# Mutations in an antibody Fv modelled against the cytochrome c oxidase copper chaperone

The starting design was an antibody Fv positioned against a helical face of the cytochrome c oxidase copper chaperone.

Target: MVLGSGEKKTDESSASSEKASEKPKLKPCCACPETKKVRDACIVENGQENCQALIEAHLKCMRDLGFNI

Starting Fv: VH: QVQLQESGPGLVKPSETLSLTCTVSGGSDSSSRYSWIRQPPGKGLEWIGYIKYSGSTNYNPSLKSRVTISVDTAKNQFSLNLNSVTAADTAVYYCARRHLKVTSPSPHGGQKQVWGQGTPVTVSS VL: DIVMTQSPLSLPVTPGEPASMSCRSSQSLVSSDEIIVSDWYLQKPGQSPQLLIYLNLLRASGVSDRFSGSGSGTNFTLKISRVEAEDVGVYYCMQKHEGVRTFGPGTKVDIK

In silico complex, binder last:
């Protein structure tokens, strides 16, 4: 897959670097765009106190990419 | 299980006020938003506005000068008043309830928005 | 006022095949920094609308994984990976712009 795509992978020079979790390929501002978009949409729509599950889902995605957060 | 029922007169004269009530049964909570939506015959949906249990409201700007949504927490009821109606206000009127809290990104714990059956309103002399 | 379009307005489908529809709003009245929140609804014949997709891409409770939402900016897409006869009805998008919720005109899905 990927699509293509995917994005690319967005950005990915190589999916292989993500499997090690040693060095993320993207900066925190740009990683995990789908969970970030959903988190941000929830905060705008419902207020942050109503979005804890989506905040945690984004953090998990970031940790799976190797960010220390 | 939450259920919503719209009620009110099915026939309203031009220039008068349309008054509808949405009755909530099976529980309600302060973490929900209640909306009014209408659908003219054979046409699409139009958002009228919403109210939170706190009394906070937001209205469609095209209707804002004529619309009031209110809550009676003792009766678990939300009301719609639409002033100065014309034939263009003929529609089926729905109420709907949506949780503010998102408990899961997965569909198993996803949003359960509930709609009433809708109540037809005709504006005619 | 925001102008909403959906494309196509009428979508004849064959069961078992994929379907796709889109929803778009005018950008002239929308701030470039605004986060747009979008929902998708299905109104089956004779029924009240039901929520399918919310917060741009999350499926509502009980909605089949055949449905997926995507998009960004003011342009959003709903896809059905394999159409079934029960999917017939009118699909409405709804976008929130600065607190105001506007429904699109609907895409009517019928079996060919």
């Amino acid at each position: 897959m990927v699509l293509g795509s995917g994005e690319k992978k967005t950005d990915e020079s190589s999916a292989s670097s993500e499997k090690a979790s040693e060095k993320p390929k993207l900066k925190p501002c740009c990683a995990c765009p789908e969970t970030k978009k959903v988190r941000d949409a929830c905060i705008v729509e419902n207020g942050q106190e109503n979005c804890q599950a989506l905040i945690e889902a984004h953090l998990k995605c970031m940790r799976d990419l190797g960010f220390n957060i | 299980q939450v259920q919503l029922q719209e009620s009110g007169p099915g026939l309203v004269k031009p220039s008068e006020t349309l008054s509808l009530t949405c009755t909530v049964s099976g529980g309600s909570d302060s973490s929900s938003r209640y909306s009014w939506i209408r659908q003219p015959p054979g046409k699409g949906l139009e958002w009228i506005g919403y109210i939170k249990y706190s009394g906070s409201t937001n209205y469609n700007p095209s209707l804002k000068s004529r619309v009031t949504i209110s809550v009676d927490t003792a009766k678990n009821q939300f009301s719609l008043n639409l002033n100065s109606v014309t034939a263009a206000d003929t529609a089926v009127y729905y109420c709907a309830r949506r949780h503010l809290k998102v408990t899961s990104p997965s569909p198993h714990g996803g949003q359960k928005q509930v709609w009433g059956q809708g109540t037809p309103v005709t504006v005619s002399s | 006022d925001i102008v909403m379009t959906q494309s196509p307005l009428s979508l004849p489908v064959t069961p078992g095949e994929p379907a796709s529809m889109s929803c778009r709003s005018s950008q002239s009245l929308v701030s470039s920094d605004e986060i747009i929140v979008s929902d998708w609804y299905l109104q089956k014949p004779g029924q009240s609308p039901q929520l399918l997709i919310y917060l741009n891409l999350l499926r509502a409770s009980g909605v089949s994984d055949r449905f997926s939402g995507s998009g960004s900016g003011t342009n959003f897409t709903l896809k059905i990976s394999r159409v079934e006869a029960e999917d017939v009805g009118v699909y409405y998008c709804m976008q929130k712009h600065e607190g105001v919720r506007t429904f699109g005109p609907g895409t009517k899905v019928d079996i060919k």

Residues are numbered sequentially along each chain, not by an antibody convention. All structures and binding effects were computed rather than measured, and may be mistaken.

Heavy-chain R33 and light-chain K96 and R101 formed salt bridges with target E45. Heavy-chain CDR-H3 lay along target N46, N50 and L54, while light-chain CDR-L1 and CDR-L2 covered a stretch from target E34 to E45. Each variant was compared with its parent, the best design up to that point, which stayed in place unless noted.

## Heavy-chain T103D

T103, in CDR-H3, grazed target A53. Against the parent, T103D was predicted to bind more weakly. The aspartate also grazed A53; heavy-chain R33 gained a hydrogen bond to target N46, and light-chain K96 lost one to the target V44 backbone. An unpartnered charge beside alanine may have been unfavorable.

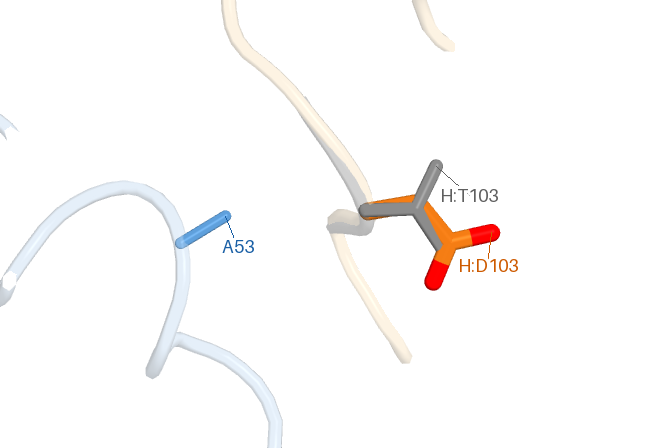
Heavy-chain T103D near target A53, with the old side chain gray, the new one orange and target residues blue. Here and below, any dashes link polar atoms that lie close in one sampled model; the discussion ignores those that don't recur across predictions.

## Light-chain L55N

L55, in CDR-L2, rested against target A41, C42 and E45. With L55N, predicted recognition deteriorated sharply. No reliable pose emerged. Asparagine is close to leucine in size but polar, suggesting that this patch needed a hydrophobic partner.

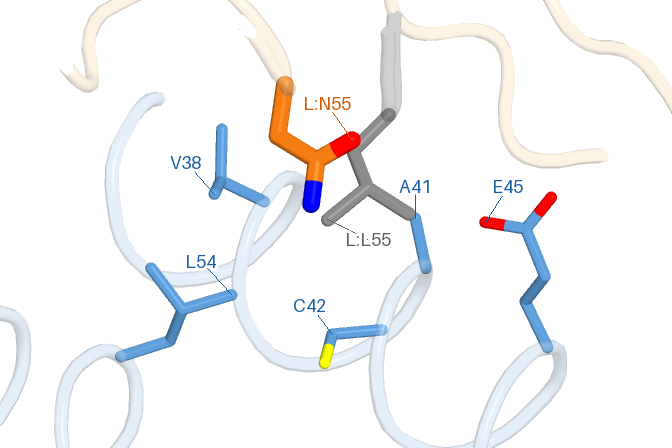
Light-chain L55N with target V38, A41, C42, E45 and L54.

## Heavy-chain V102I

V102, in CDR-H3, contacted target C42 and L54 and shared a backbone hydrogen bond with N50. Incorporating V102I boosted predicted affinity, and this variant became the parent. The contacts were unchanged, so isoleucine's extra carbon probably filled the same hydrophobic space more fully.

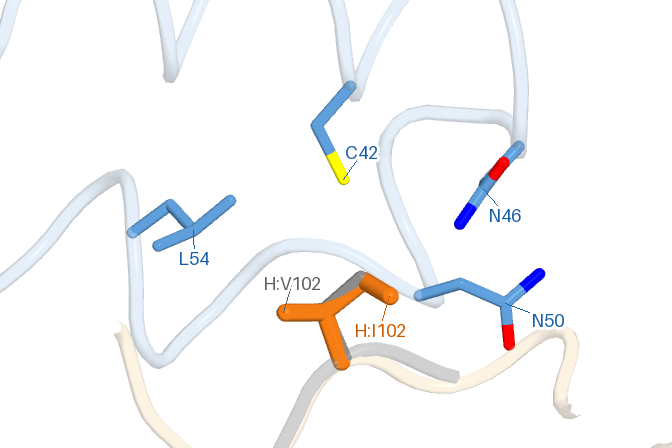
Heavy-chain V102I with target C42, N46, N50 and L54.

## Heavy-chain K101S/P105W

In the parent's CDR-H3, K101 brushed target N50 and P105 lay on L54. K101S/P105W reduced modelled binding. Serine still brushed N50, while tryptophan spread across target T35, V38, L54 and A57. Losing proline's rigidity or lysine's charge may have outweighed the broader contact.

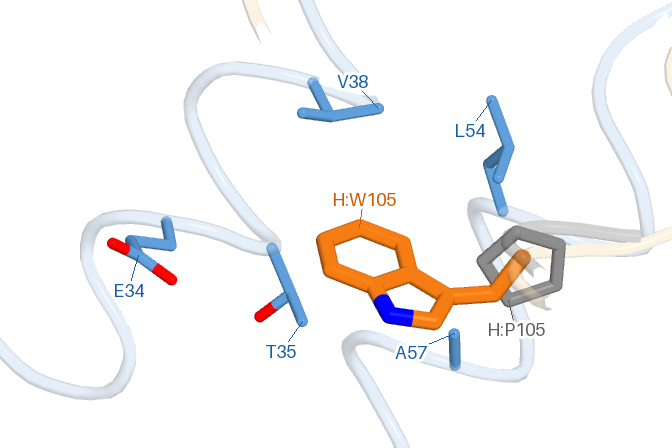
Heavy-chain P105W with target E34, T35, V38, L54 and A57.

## Heavy-chain S104G

S104, in CDR-H3, lightly touched target A53 and L54. The S104G mutation was classed as reducing predicted affinity. Glycine only skimmed A53, heavy-chain P105 left target L54, and light-chain K96 lost its backbone hydrogen bond. Added flexibility may have unsettled the loop.

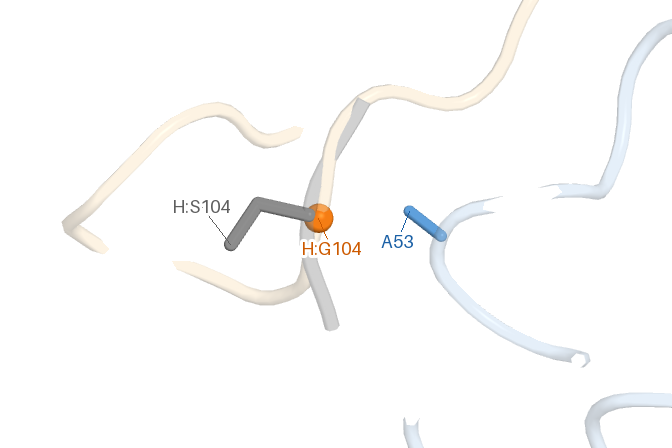
Heavy-chain S104G near target A53.

## Light-chain I35Y

I35, in CDR-L1, sat against target D40 and V44. Computed binding was weaker for I35Y than for the parent. Tyrosine kept only V44, light-chain K96 lost its bonds to target V44 and E45, and light-chain L55 left E45. The larger ring probably disturbed the fit around that glutamate.

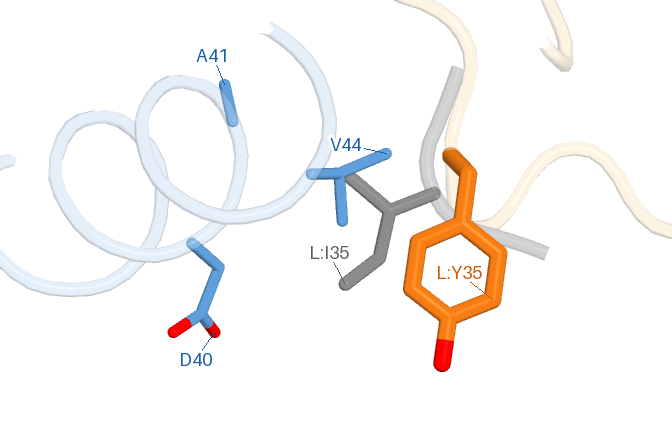
Light-chain I35Y with target D40, A41 and V44.

## Heavy-chain H99P/light-chain L29P

H99, in CDR-H3, grazed target N46; L29, in CDR-L1, made no consistent target contact. With H99P/L29P, predicted recognition improved, and both were carried forward. Neither proline added direct contact, but heavy-chain I102 now reached target N46, while light-chain K96 lost its backbone hydrogen bond. Either proline may have stiffened its loop in a useful shape.

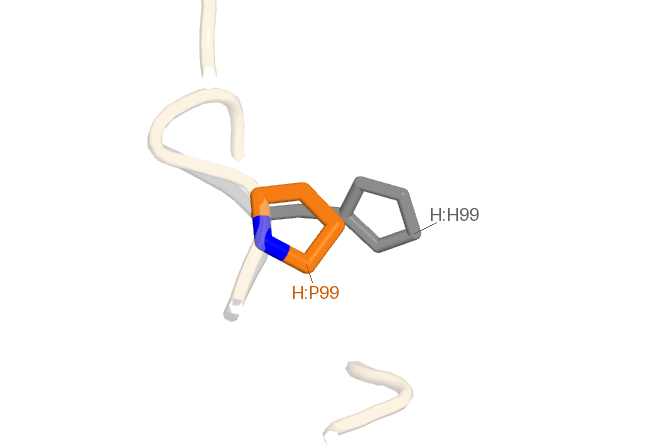
Heavy-chain H99P, with no target residue near enough to draw.

## Heavy-chain S32D/light-chain V37I

S32, in CDR-H1, had no lasting target contact; V37, in CDR-L1, rested on target A41 and E45. Introducing S32D/V37I lowered predicted affinity. Aspartate stayed clear of the target, and isoleucine additionally reached V44. Crowding or added negative charge near an acidic surface could have been responsible.

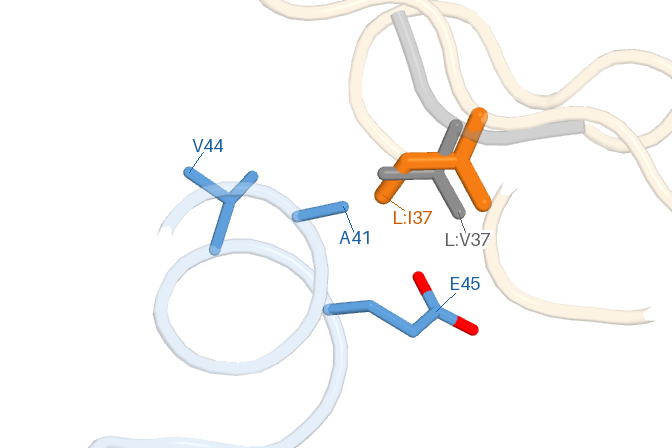
Light-chain V37I with target A41, V44 and E45.

## Heavy-chain K52L/light-chain V37I

K52, in CDR-H2, made no persistent target contact, while V37 lay on target A41 and E45. K52L/V37I greatly reduced modelled binding. Both positions kept their contact patterns, but the pose shifted and heavy-chain I102 left target N46. The lysine may have supplied long-range attraction, although its role was not isolated.

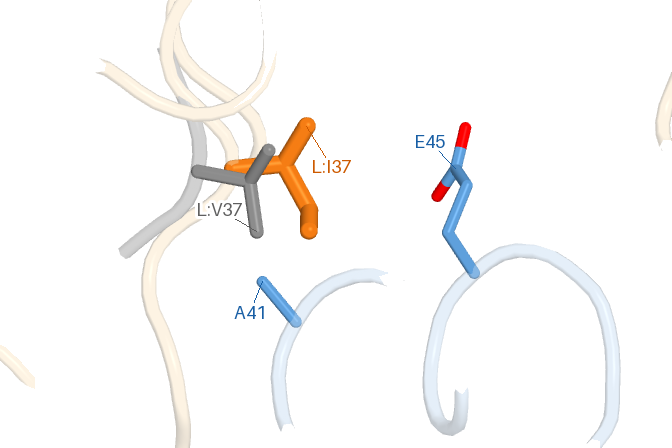
Light-chain V37I with target A41 and E45.

## Heavy-chain P105L/light-chain V37I

P105 contacted target L54, and V37 contacted A41 and E45. The P105L/V37I pair was predicted to be affinity-reducing. Leucine added target A57 and isoleucine added V44, but light-chain L58 lost target L54. The larger side chains may have displaced existing packing.

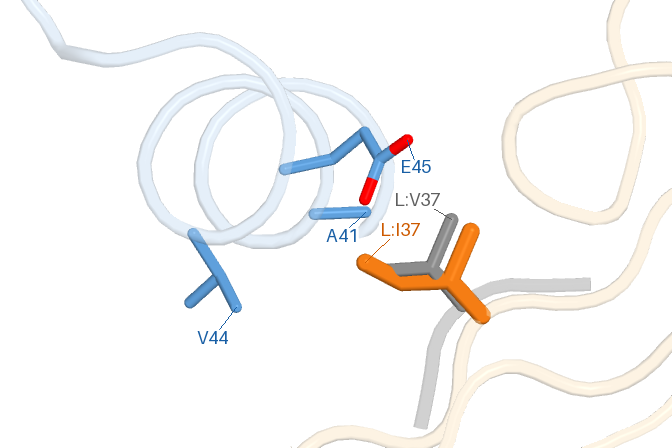
Light-chain V37I with target A41, V44 and E45.

## Light-chain R101Y

R101, in CDR-L3, formed a salt bridge with target E45. Relative to the parent, R101Y gave weaker predicted binding. Tyrosine lay against E45 and hydrogen-bonded to it, while heavy-chain I102 lost target N46. A neutral donor apparently could not replace the charge pairing.

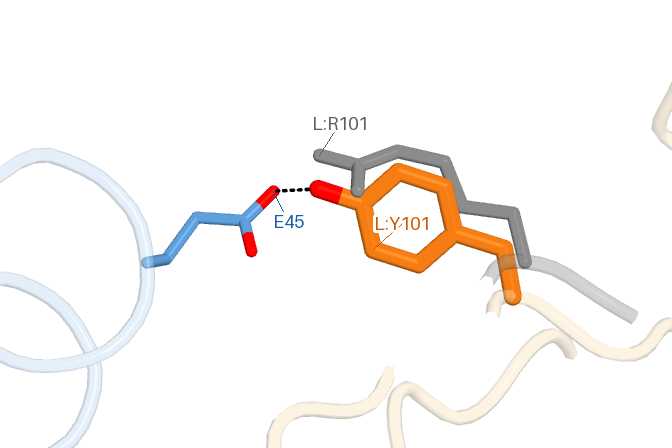
Light-chain R101Y with target E45.

## Heavy-chain S54D

S54, in CDR-H2, had no consistent contact with the target. After S54D, computed recognition was essentially unaltered. The aspartate made no stable contact either, and was probably too remote for its charge to matter.

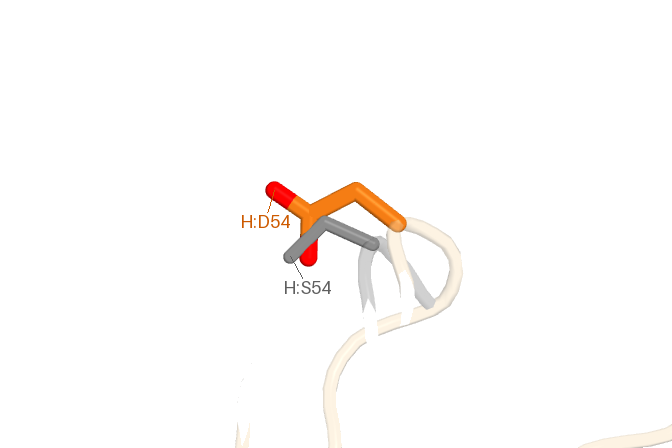
Heavy-chain S54D, with no target residue near enough to draw.

## Heavy-chain I102E/light-chain L57K

I102 nestled against target C42, N46 and L54 and bonded to the N50 backbone; L57, in CDR-L2, contacted V38. Incorporating I102E/L57K cut predicted affinity severely. No dependable pose was found. Both mutations put charge against hydrophobic surface, and either might have sufficed.

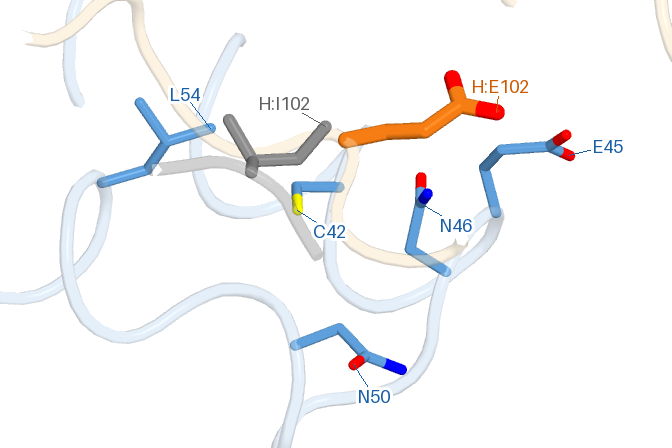
Heavy-chain I102E laid onto the parent's pose, with target C42, E45, N46, N50 and L54.

## Light-chain V37I/R101Y

V37 touched target A41 and E45, and R101 paired with the charge of E45. V37I/R101Y diminished modelled binding. Isoleucine kept valine's contacts, tyrosine again hydrogen-bonded to E45, and heavy-chain R33 lost its bond to that residue's backbone. As with R101Y alone, the missing salt bridge was a likely cause.

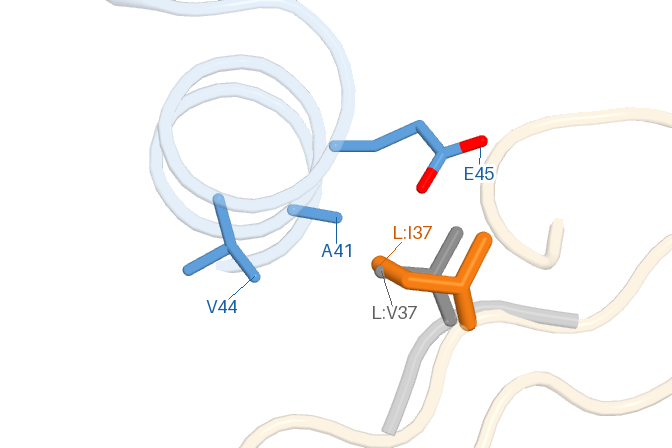
Light-chain V37I with target A41, V44 and E45.

## Light-chain L55N/L58F

In CDR-L2, L55 covered target A41, C42 and E45, and L58 covered V38 and L54. L55N/L58F was classed as strongly reducing predicted affinity. The pose shifted, leaving asparagine on V38 and phenylalanine on L54, and heavy-chain R33 traded its E45 bonds for one to target N46. Given its effect alone, L55N could account for the loss.

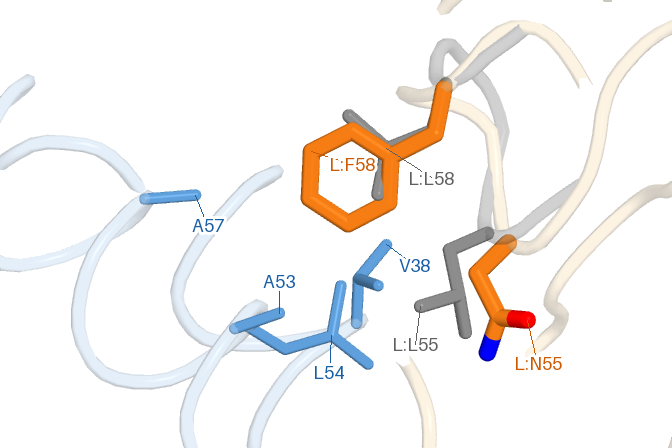
Light-chain L55N/L58F with target V38, A53, L54 and A57.

## Heavy-chain P105R/light-chain V37M

P105 lay on target L54, and V37 on A41 and E45. Computed binding was far weaker for P105R/V37M than for the parent. Arginine merely skimmed target A53, E56 and A57, while methionine contacted K37, V38 and A41 and left E45. Neighboring packing also rearranged, suggesting that one or both long side chains fitted poorly.

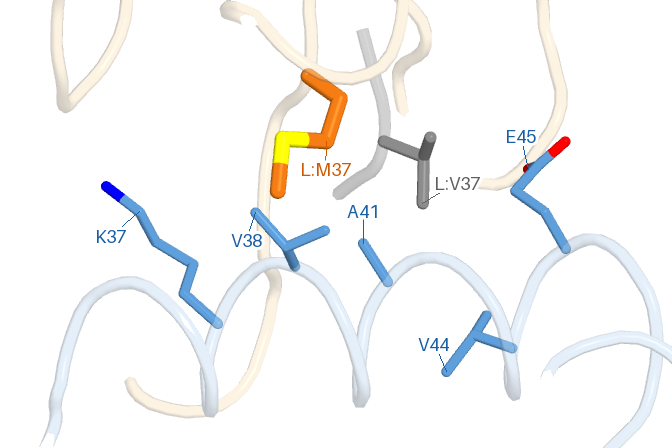
Light-chain V37M with target K37, V38, A41, V44 and E45.

## Heavy-chain I102T/light-chain I35W

I102 contacted target C42, N46, L54 and the N50 backbone, while I35 contacted D40 and V44. With I102T/I35W, predicted recognition fell steeply. The complex could not be modelled with confidence. Threonine's smaller, polar side chain, tryptophan's bulk, or both may have disrupted packing.

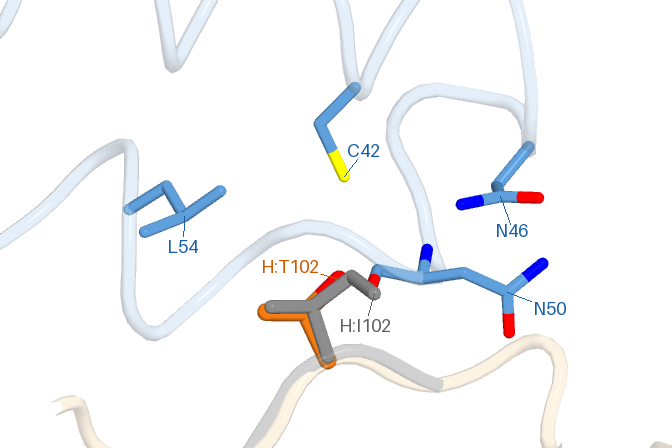
Heavy-chain I102T with target C42, N46, N50 and L54.

## Heavy-chain S31N

S31, in CDR-H1, made no sustained target contact. Incorporating S31N left predicted affinity about the same. Asparagine hydrogen-bonded to target N50, while heavy-chain I102 lost target N46. The changes may have offset each other, or the peripheral bond may have added little.

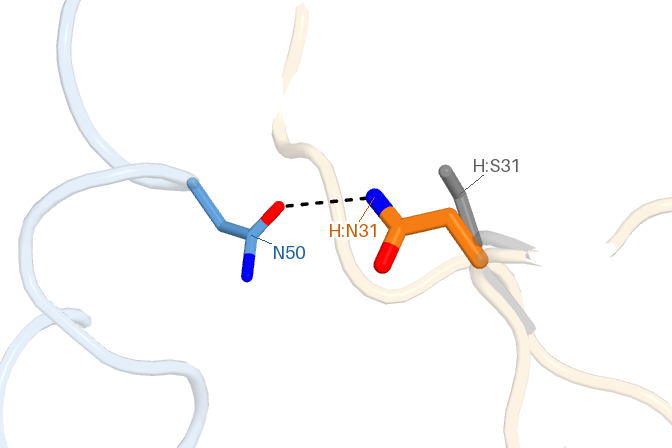
Heavy-chain S31N with target N50.

## Final design and target preferences

The best design carried heavy-chain H99P/V102I and light-chain L29P. It was predicted to bind far better than the starting Fv, with moderate confidence in the modelled interface.

Final Fv: VH: QVQLQESGPGLVKPSETLSLTCTVSGGSDSSSRYSWIRQPPGKGLEWIGYIKYSGSTNYNPSLKSRVTISVDTAKNQFSLNLNSVTAADTAVYYCARRPLKITSPSPHGGQKQVWGQGTPVTVSS VL: DIVMTQSPLSLPVTPGEPASMSCRSSQSPVSSDEIIVSDWYLQKPGQSPQLLIYLNLLRASGVSDRFSGSGSGTNFTLKISRVEAEDVGVYYCMQKHEGVRTFGPGTKVDIK

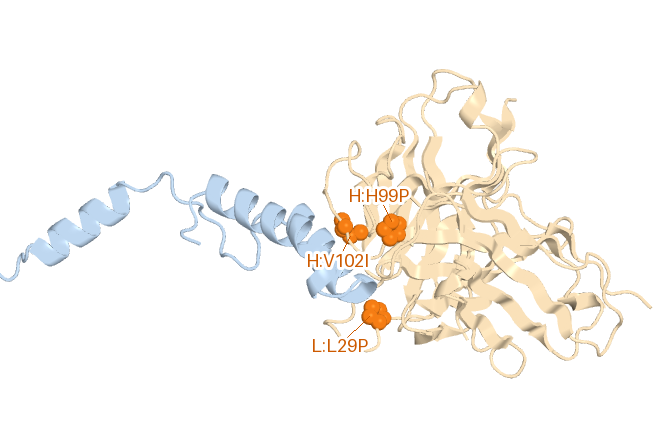
The final complex, with the target pale blue, the Fv pale orange and side chains that differ from the start as orange spheres.

The predictions favored positive charge around target E45, supplied by heavy-chain R33 and light-chain K96 and R101, surrounded by aliphatic packing. Heavy-chain I102 suited target C42 and L54, and backbone hydrogen bonds from heavy-chain L100 and I102 held target N46 and N50. Light-chain L55 covered target A41 and C42, flanked by light-chain I35, V37, L57 and L58. The added prolines were favored as a pair, possibly for loop rigidity.

The predictions disfavored asparagine at light-chain 55, tyrosine at light-chain 35 or 101, and aspartate at heavy-chain 103 or glycine at 104. Variants that placed polar residues at heavy-chain 102, or enlarged heavy-chain P105 or light-chain V37, also fared worse, though always alongside another mutation. Overall, the models favored close hydrophobic fit and intact E45 salt bridges over a wider spread of contacts.